A minibinder against an LprI family lysozyme inhibitor from Polymorphobacter

The target was a Polymorphobacter protein of the LprI family of lysozyme inhibitors, possibly a single domain of it. Its site combined helices and loops, with hydrophobic, polar and positively charged side chains. All structures and binding effects described here were computed, and none was measured.

Target sequence: MLLLALTVFSTLGTRPPVTVPRCQTAATTVAFDQCLGRERDTSLRTLERYRLAARARIARENPENGRLLGDFDAAQTAWVAYEKAECGAVYTLWQSGTIRGAMSLRCELRLTQLRTHQLWSTWLVDENGPAPQLPEPVVEAGS

Starting binder, 70 residues: NSPEDREKLELLMIKYAFLFLNVKYANGGRLSKEQQEEIFQMFYDASKAAGLSEEMILEAIEFLKKKLGR

Here is the predicted structure of the unmutated complex.
């Protein structure tokens, strides 16, 4: 009894972050997928905003390090390829049904949010300087 | 068995697969067998409450376990 109660409270009693997509209120699988698609598209626009901000800062603050901007751009190209392959594998794993599309969209949303946070933390935060102009980006549960 | 029941089942499957993965990643990437069984029990209870047949629910759990809870 005590061990079961402790397990329930410690693992299922922890609330997921409120950043879980509003899509949970969808009444149909089509509505759920459309909601996820909008969330994914929004997350991609957010990534692009943070990427451009990071790129501009790199170019401005590192004029003497001519390789850095190229390496930054190459890292993003590699990330795009990784994201496509990883979420494609998720789609394949789930085989059929509307669930496979939902799982692939979840994969895209999560990886995009994590990438945006990595760009922010690495390039846009001054540990000993002023507060960053762009806020800490949202990452869905389990970052 | 009806199209309406299949739609309810698929929506519940999505929501509980998301829950499984969200809890898993918040828990450092692992779930115990007991944690997994609790999530599948929640799926079962929600599916029964939605009026889905025992056969549909158990088939869905088998599918979810193959993809999530090996």
């Amino acid at each position: 009894m005590l061990l079961l109660a402790l397990t329930v409270f410690s693992t299922l009693g922890t609330r997921p972050p409120v950043t879980v997509p509003r899509c949970q209120t969808a009444a149909t699988t089509v509505a759920f997928d459309q909601c996820l698609g909008r969330e994914r598209d929004t997350s991609l626009r957010t990534l692009e905003r943070y990427r451009l901000a990071a790129r501009a800062r790199i170019a401005r603050e590192n004029p003497e390090n001519g390789r850095l901007l190229g390496d930054f751009d190459a890292a993003q190209t590699a990330w795009v390829a990784y994201e496509k392959a990883e979420c494609g594998a998720v789609y394949t794993l789930w085989q059929s049904g509307t669930i496979r599309g939902a799982m692939s969209l979840r994969c895209e949303l999560r990886l995009t949010q994590l990438r945006t946070h990595q760009l922010w933390s690495t390039w846009l935060v001054d540990e000993n300087g002023p507060a960053p102009q762009l806020p800490e980006p949202v990452v869905e549960a389990g970052s | 068995n009806s199209p309406e029941d299949r739609e309810k089942l698929e929506l519940l499957m999505i929501k509980y697969a998301f829950l499984f993965l969200n809890v898993k990643y918040a828990n450092g990437g692992r779930l115990s067998k007991e944690q997994q069984e609790e999530i599948f029990q929640m799926f079962y209870d929600a599916s029964k409450a939605a009026g889905l047949s025992e056969e549909m629910i158990l088939e869905a759990i088998e599918f979810l376990k193959k993809k999530l809870g090996r």

The binder's first helix lay along target Thr29, Phe32, Ile99, Met103 and Arg106, while its third met target Trp94. Each step mutated the best design so far and was compared with it. Mutations were in the first helix unless noted.

1. Arginine in place of Phe18, with tyrosine in place of Leu21, was expected to give a weaker binder. Phe18 had rested against target Phe32, Leu36, Ala102, Met103 and Arg106, and Leu21 against the last two. The mutant could not be placed reliably, but a positive charge probably suited this largely hydrophobic patch poorly.

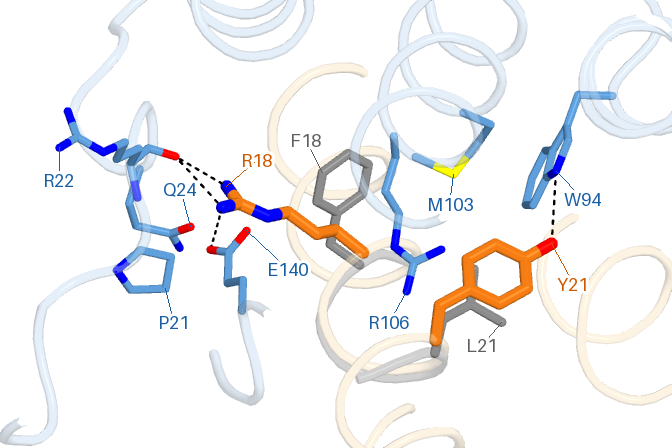
Arg18 and Tyr21 are shown with target Met103 and Arg106, with old side chains gray, new ones orange and target residues blue. These views use one predicted model apiece and draw its polar contacts as dashes; the text goes by what most predictions agree on, which may be fewer bonds.

2. Arginine in place of Lys67, in the third helix, was predicted to stabilize the complex and was kept. Like lysine, it hydrogen-bonded to target Gln95 and the Leu93 backbone and leaned on Trp94. It also packed against Leu93, which may have helped.

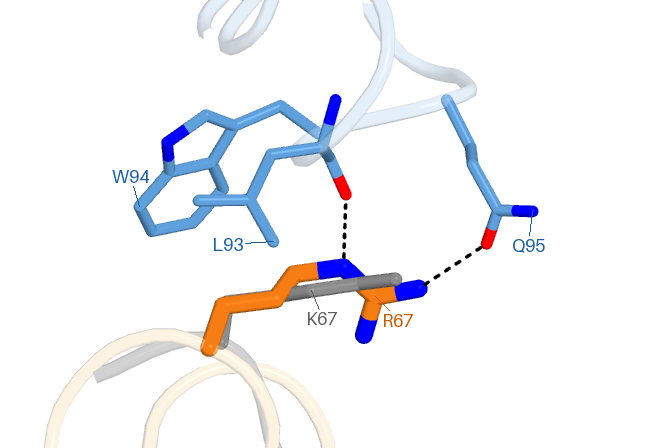
Arginine in place of Lys67 is shown with target Leu93, Trp94 and Gln95.

3. With aspartate in place of Glu7 and glutamate in place of Tyr25, the design was more likely to bind, by the model, and both were carried forward. Asp7 preserved the contacts with target Thr28 and Thr29. Where tyrosine had only packed against target Arg110, Glu25 formed salt bridges with Arg106 and Arg110, a plausible though unisolated source of the gain.

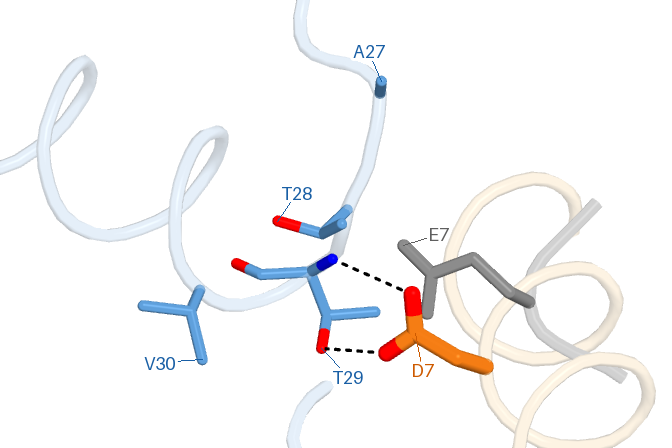
Aspartate in place of Glu7 is shown with target Thr28 and Thr29.

4. Isoleucine in place of Leu19 and glutamine in place of Asn27 left predicted binding about the same and were not kept. Neither original residue had engaged the target firmly. Ile19 reached target Pro21, but binder Lys15 and Leu21 lost some packing.

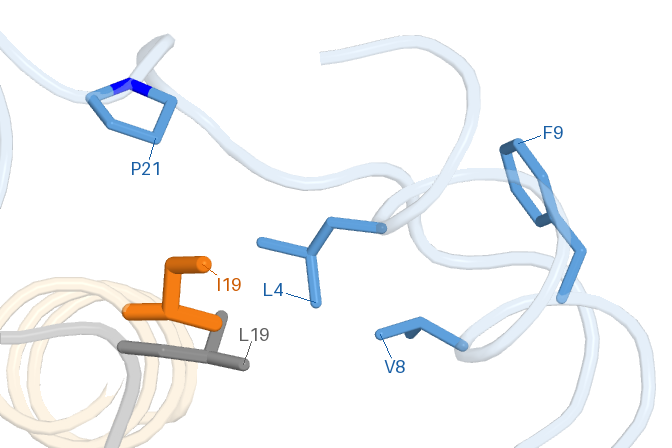
Isoleucine in place of Leu19 is shown with target Phe9 and Pro21.

5. Isoleucine in place of Tyr16, with histidine in place of Leu19, neither stabilized nor destabilized the predicted complex appreciably, and the pair was dropped. Position 16 still had no lasting contact, and His19's new one with target Pro16 apparently mattered little.

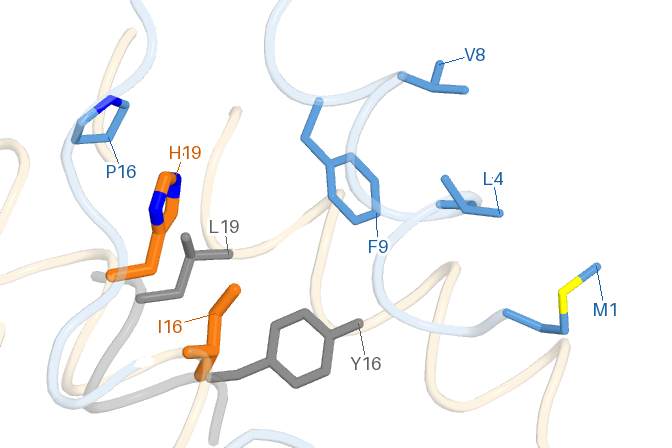
Ile16 and His19 are shown with target Phe9 and Pro16.

6. Tyrosine in place of both Glu10 and Met13 was expected to make a far weaker binder. Tyr10 traded a hydrogen bond to target Thr98 for packing, and Tyr13 pressed on target Ile99, which methionine had only grazed. Binder Leu21, Phe63 and Arg67 lost contacts, suggesting that the rings fitted poorly.

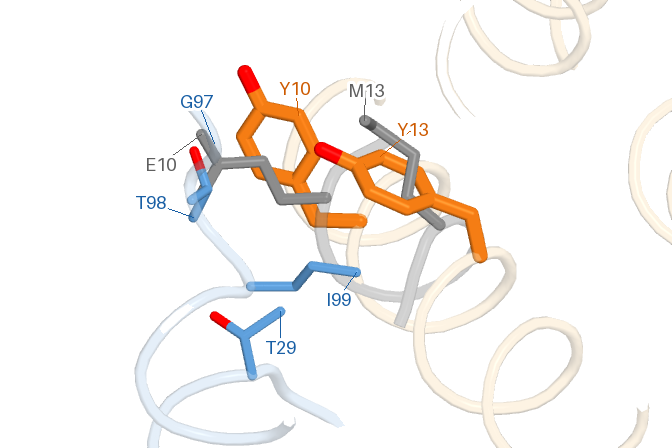
Tyr10 and Tyr13 are shown with target Thr98 and Ile99.

7. Aspartate in place of both Glu10 and Asn22 was predicted to stabilize the complex, and this became the best design so far. Asp10 kept the hydrogen bond to target Thr98 and added packing on Ile99. Asp22 turned a hydrogen bond with target Arg106 into a salt bridge, while binder Glu25 released Arg106 but stayed paired with Arg110. Giving each arginine its own acidic partner may have helped.

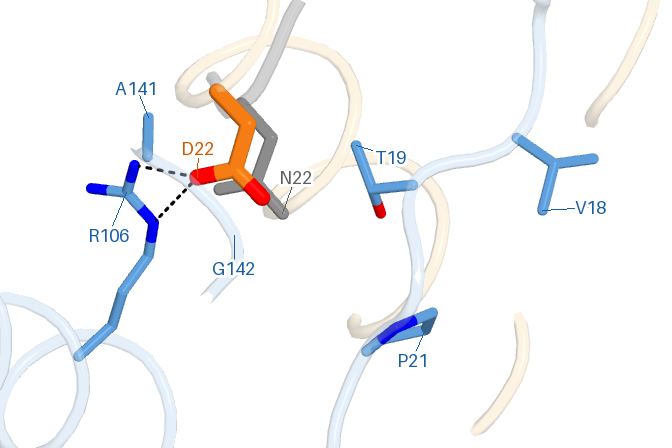
Aspartate in place of Asn22 is shown with target Arg106 and Ala141.

8. Phenylalanine in place of Met13 made the design much less likely to bind, by the model. Methionine had packed on target Ile99. The ring also reached Trp94, but the binder shifted and its Leu64 lost that tryptophan. As in step 6, an aromatic side chain seemed too bulky here.

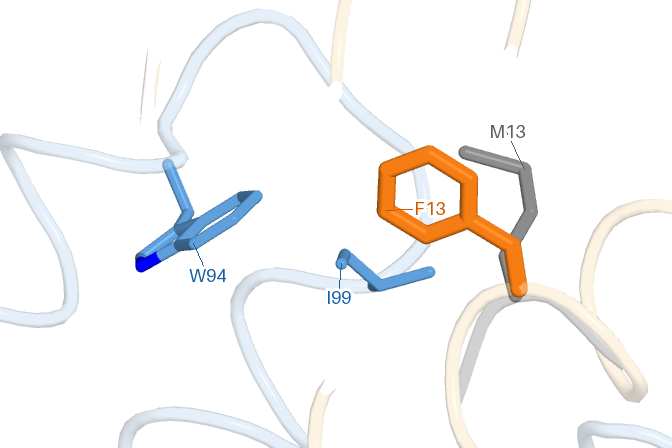
Phenylalanine in place of Met13 is shown with target Trp94 and Ile99.

9. Valine in place of Ala17 and tyrosine in place of Phe18 were predicted to destabilize the complex greatly. Val17 added target Trp94 to alanine's Met103 contact, and Tyr18 kept phenylalanine's partners while hydrogen-bonding to the target Ala102 backbone. These gains did not explain the result, although the binder's shift suggested crowding.

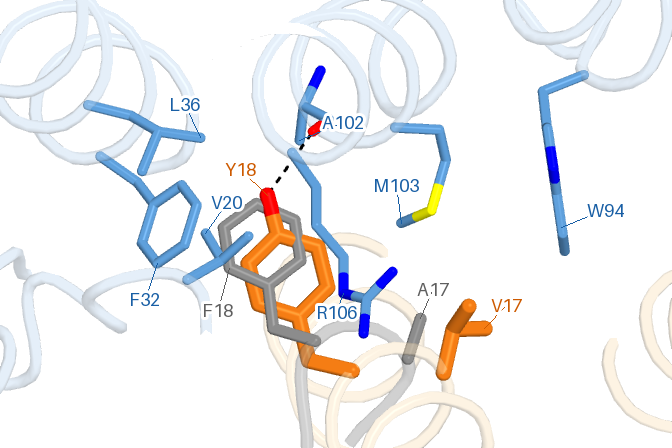
Val17 and Tyr18 are shown with target Trp94, Ala102 and Met103.

10. Isoleucine in place of Ala26 gave an equally likely binder, by the model, and was set aside. Alanine had brushed target Arg15, and isoleucine merely brushed Thr19 and Ala141, as might be expected at the rim of an interface.

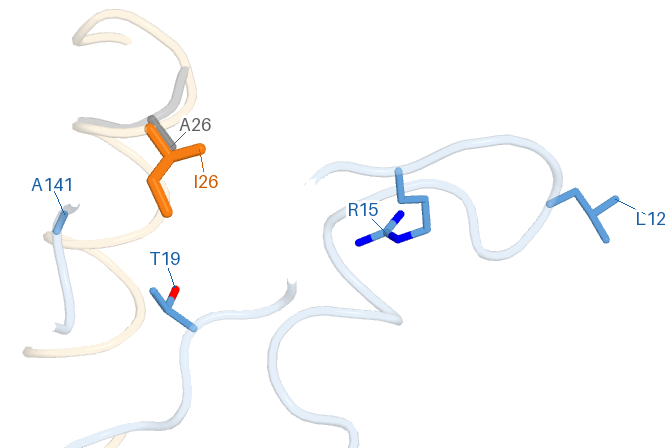
Isoleucine in place of Ala26 is shown with target Arg15, Thr19 and Ala141.

11. A much weaker binder was expected with leucine in place of Asp10 and aspartate in place of Phe18. Leu10 could not hydrogen-bond to target Thr98. Asp18 gave up the ring's hydrophobic contacts for salt bridges with target Arg22 and Arg106, and the binder moved. Charge pairing apparently could not make up for the losses.

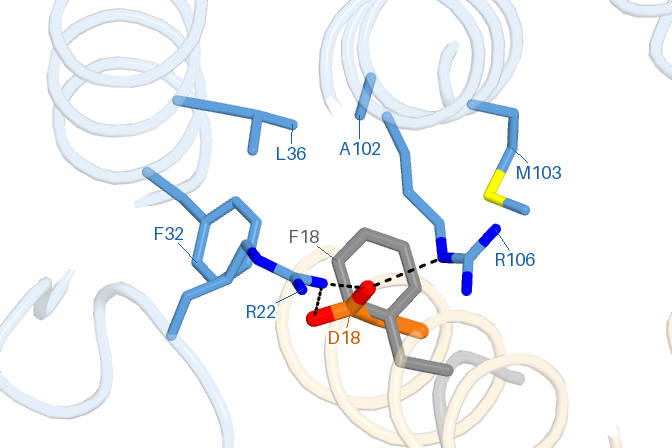
Aspartate in place of Phe18 is shown with target Arg22, Phe32 and Arg106.

12. Leucine in place of Arg6 and glutamine in place of Leu19 had little predicted effect and were not retained. The old residues had only skimmed target Thr98 and Thr19, respectively, so there was probably little to lose when their replacements made no stable contact.

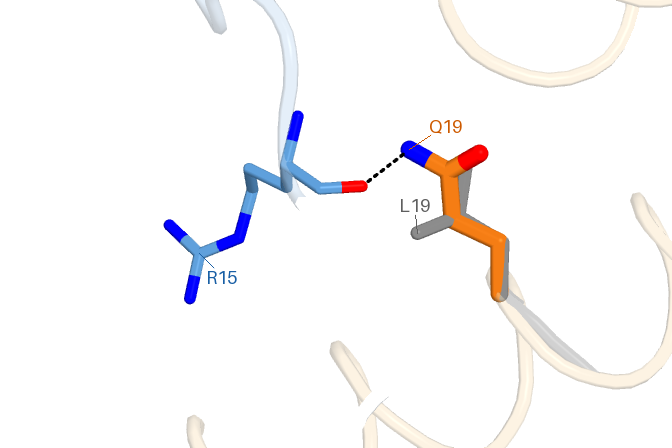
Glutamine in place of Leu19 is shown with target Arg15, the old binder laid onto the new pose.

13. Asparagine in place of Asp7, with lysine in place of Leu21, was predicted to destabilize the complex. Asn7 hydrogen-bonded to the target backbone at Ala27 and Thr29 but lost aspartate's packing and its bond to the Thr29 side chain. Lys21 brought a positive charge beside target Arg106, where leucine had packed. Either change could have been responsible.

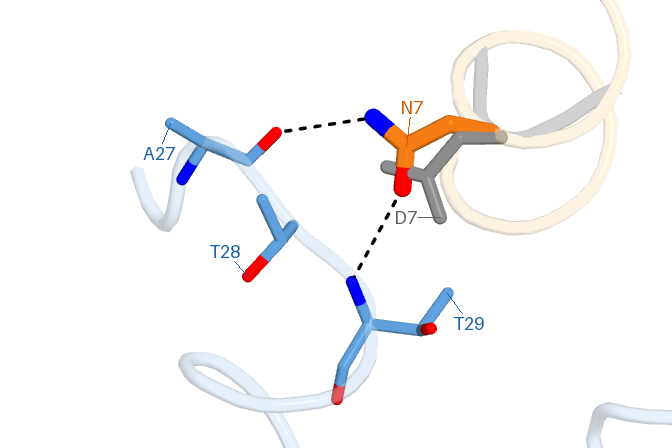
Asparagine in place of Asp7 is shown with target Ala27, Thr28 and Thr29, the old binder laid onto the new pose.

14. By the model, binding was far less likely with tyrosine in place of Leu11 and leucine in place of Ala26. Leu11 had nestled against target Thr28, Thr29 and Phe32. Tyrosine kept Phe32 and hydrogen-bonded to the backbone of target Ala26, but left the threonines as the binder shifted. Leu26 reached target Ala141. Since position 26 had tolerated isoleucine, Tyr11 was the likelier cause.

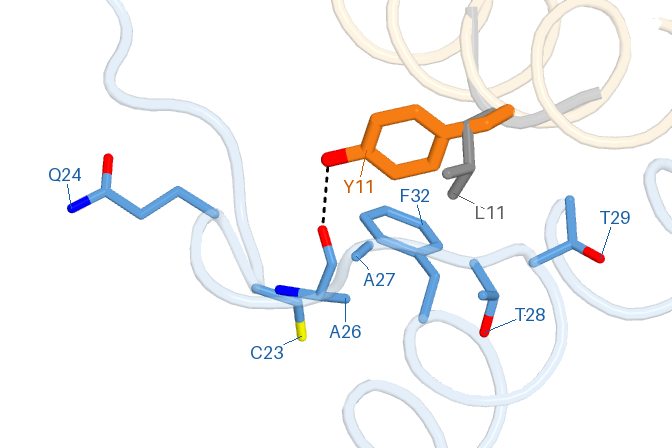
Tyrosine in place of Leu11 is shown with target Thr28, Thr29 and Phe32.

15. Glutamate in place of Asp10 and tyrosine in place of Glu25, both starting residues, were expected to yield a weaker binder. Glu10 still bonded to target Thr98 but no longer touched Ile99, and Tyr25 packed on target Arg110 without a salt bridge. Both losses probably counted, though they were not tested apart.

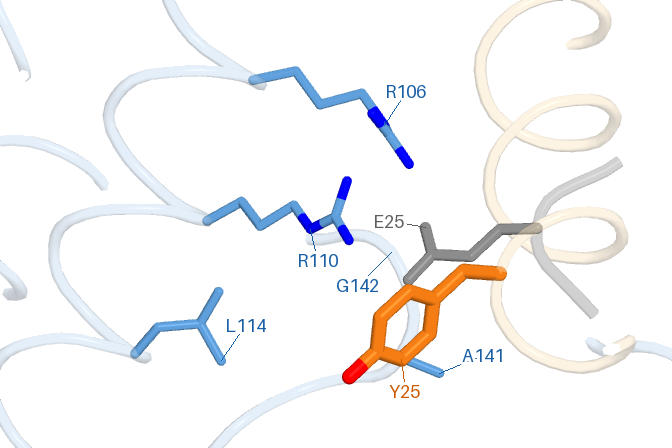
Tyrosine in place of Glu25 is shown with target Arg110 and Ala141.

16. Valine in place of Phe18 was predicted to destabilize the complex severely. It touched target Phe32 and Arg106 but not Leu36, Ala102 or Met103. The binder shifted, and its Asp7 lost the hydrogen bonds to target Thr29. Hydrophobicity alone seemed insufficient without the ring's size and shape.

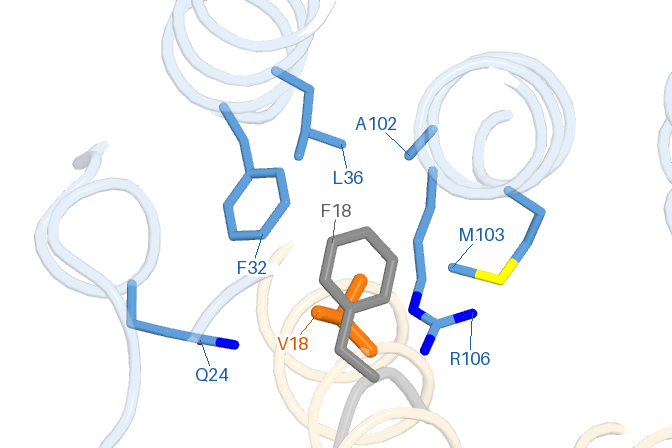
Valine in place of Phe18 is shown with target Phe32, Leu36 and Met103.

17. With phenylalanine in place of Asp10 and threonine in place of Glu25, the design was less likely to bind, by the model. Phe10 lay against target Thr98 with no hydrogen bond, and the short, neutral Thr25 scarcely reached target Arg110. Losing both polar pairings probably explained the decline.

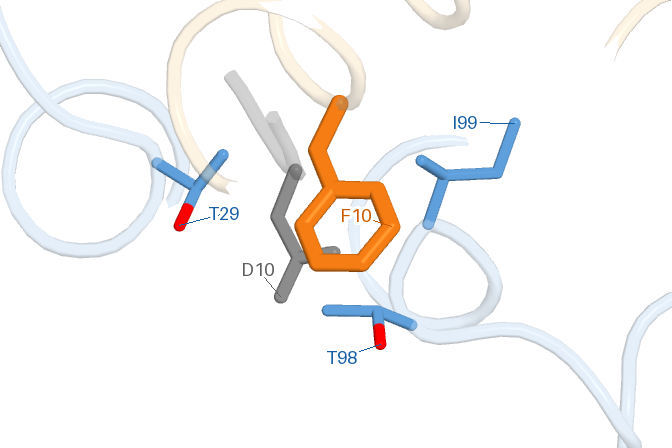
Phenylalanine in place of Asp10 is shown with target Thr98 and Ile99.

18. Tyrosine in place of Arg67, in the third helix, was expected to produce a weaker binder. It still packed on target Leu93 and Trp94, but the hydrogen bond to the Leu93 backbone disappeared and the binder moved. A long, flexible donor appeared to suit this spot better than a rigid ring.

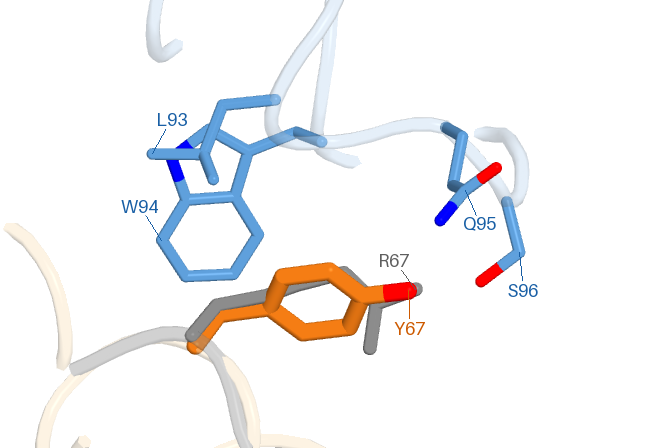
Tyrosine in place of Arg67 is shown with target Leu93 and Trp94.

19. Arginine in place of Lys24, with lysine in place of the third helix's Arg67, left the predicted stability essentially unchanged, and neither was adopted. Position 24 stayed clear of the target. This time Lys67 matched arginine's contacts with target Leu93 and Trp94 and also bonded to Ser96, so arginine's advantage in step 2 may have depended on context.

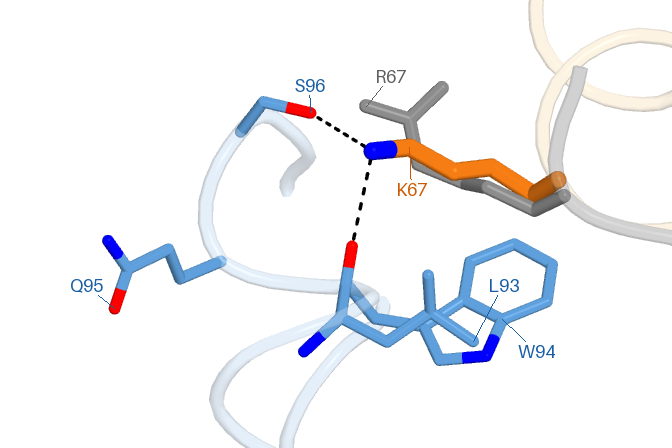
Lysine in place of Arg67 is shown with target Leu93, Trp94 and Ser96.

The best design overall came from step 7 and carried the mutations to Asp7, Asp10, Asp22, Glu25 and Arg67. It was expected to be a far stronger binder than the start, and its interface was modelled with confidence.

Final sequence: NSPEDRDKLDLLMIKYAFLFLDVKEANGGRLSKEQQEEIFQMFYDASKAAGLSEEMILEAIEFLKKRLGR

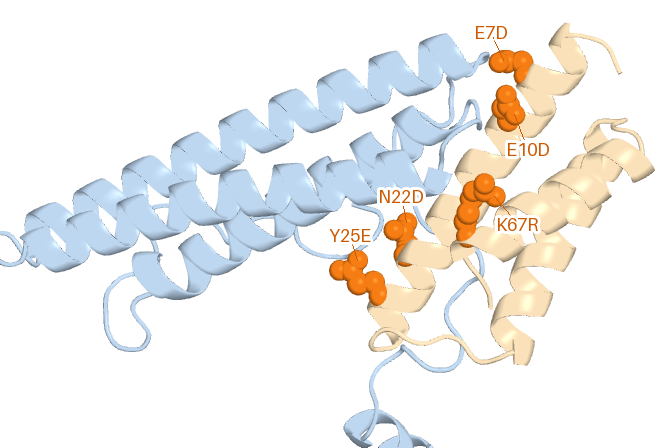
The final complex is shown with the target pale blue, the binder pale orange and side chains that differ from the start as orange spheres.

The predictions favored a snug hydrophobic center. Binder Phe18 covered target Phe32, Leu36, Ala102 and Met103, supported by aliphatic Leu11 and Ile14, flexible Met13 and small Ala17. Around it they favored acidic side chains, with binder Asp7 and Asp10 hydrogen-bonded to target Thr29 and Thr98, and binder Asp22 and Glu25 paired with target Arg106 and Arg110. In the third helix, Phe63, Leu64 and Leu68 packed on target Trp94, and position 67 suited a long basic residue able to bond to the target Leu93 backbone.

They disfavored every tested replacement of Phe18, an aromatic ring at position 13 and tyrosine at 67. On the less direct evidence of paired mutations, they also argued against tyrosine at 11, a positive charge at 21 and removing the acids. Changes at peripheral positions such as 6, 16, 19, 24 and 27 offered no predicted benefit.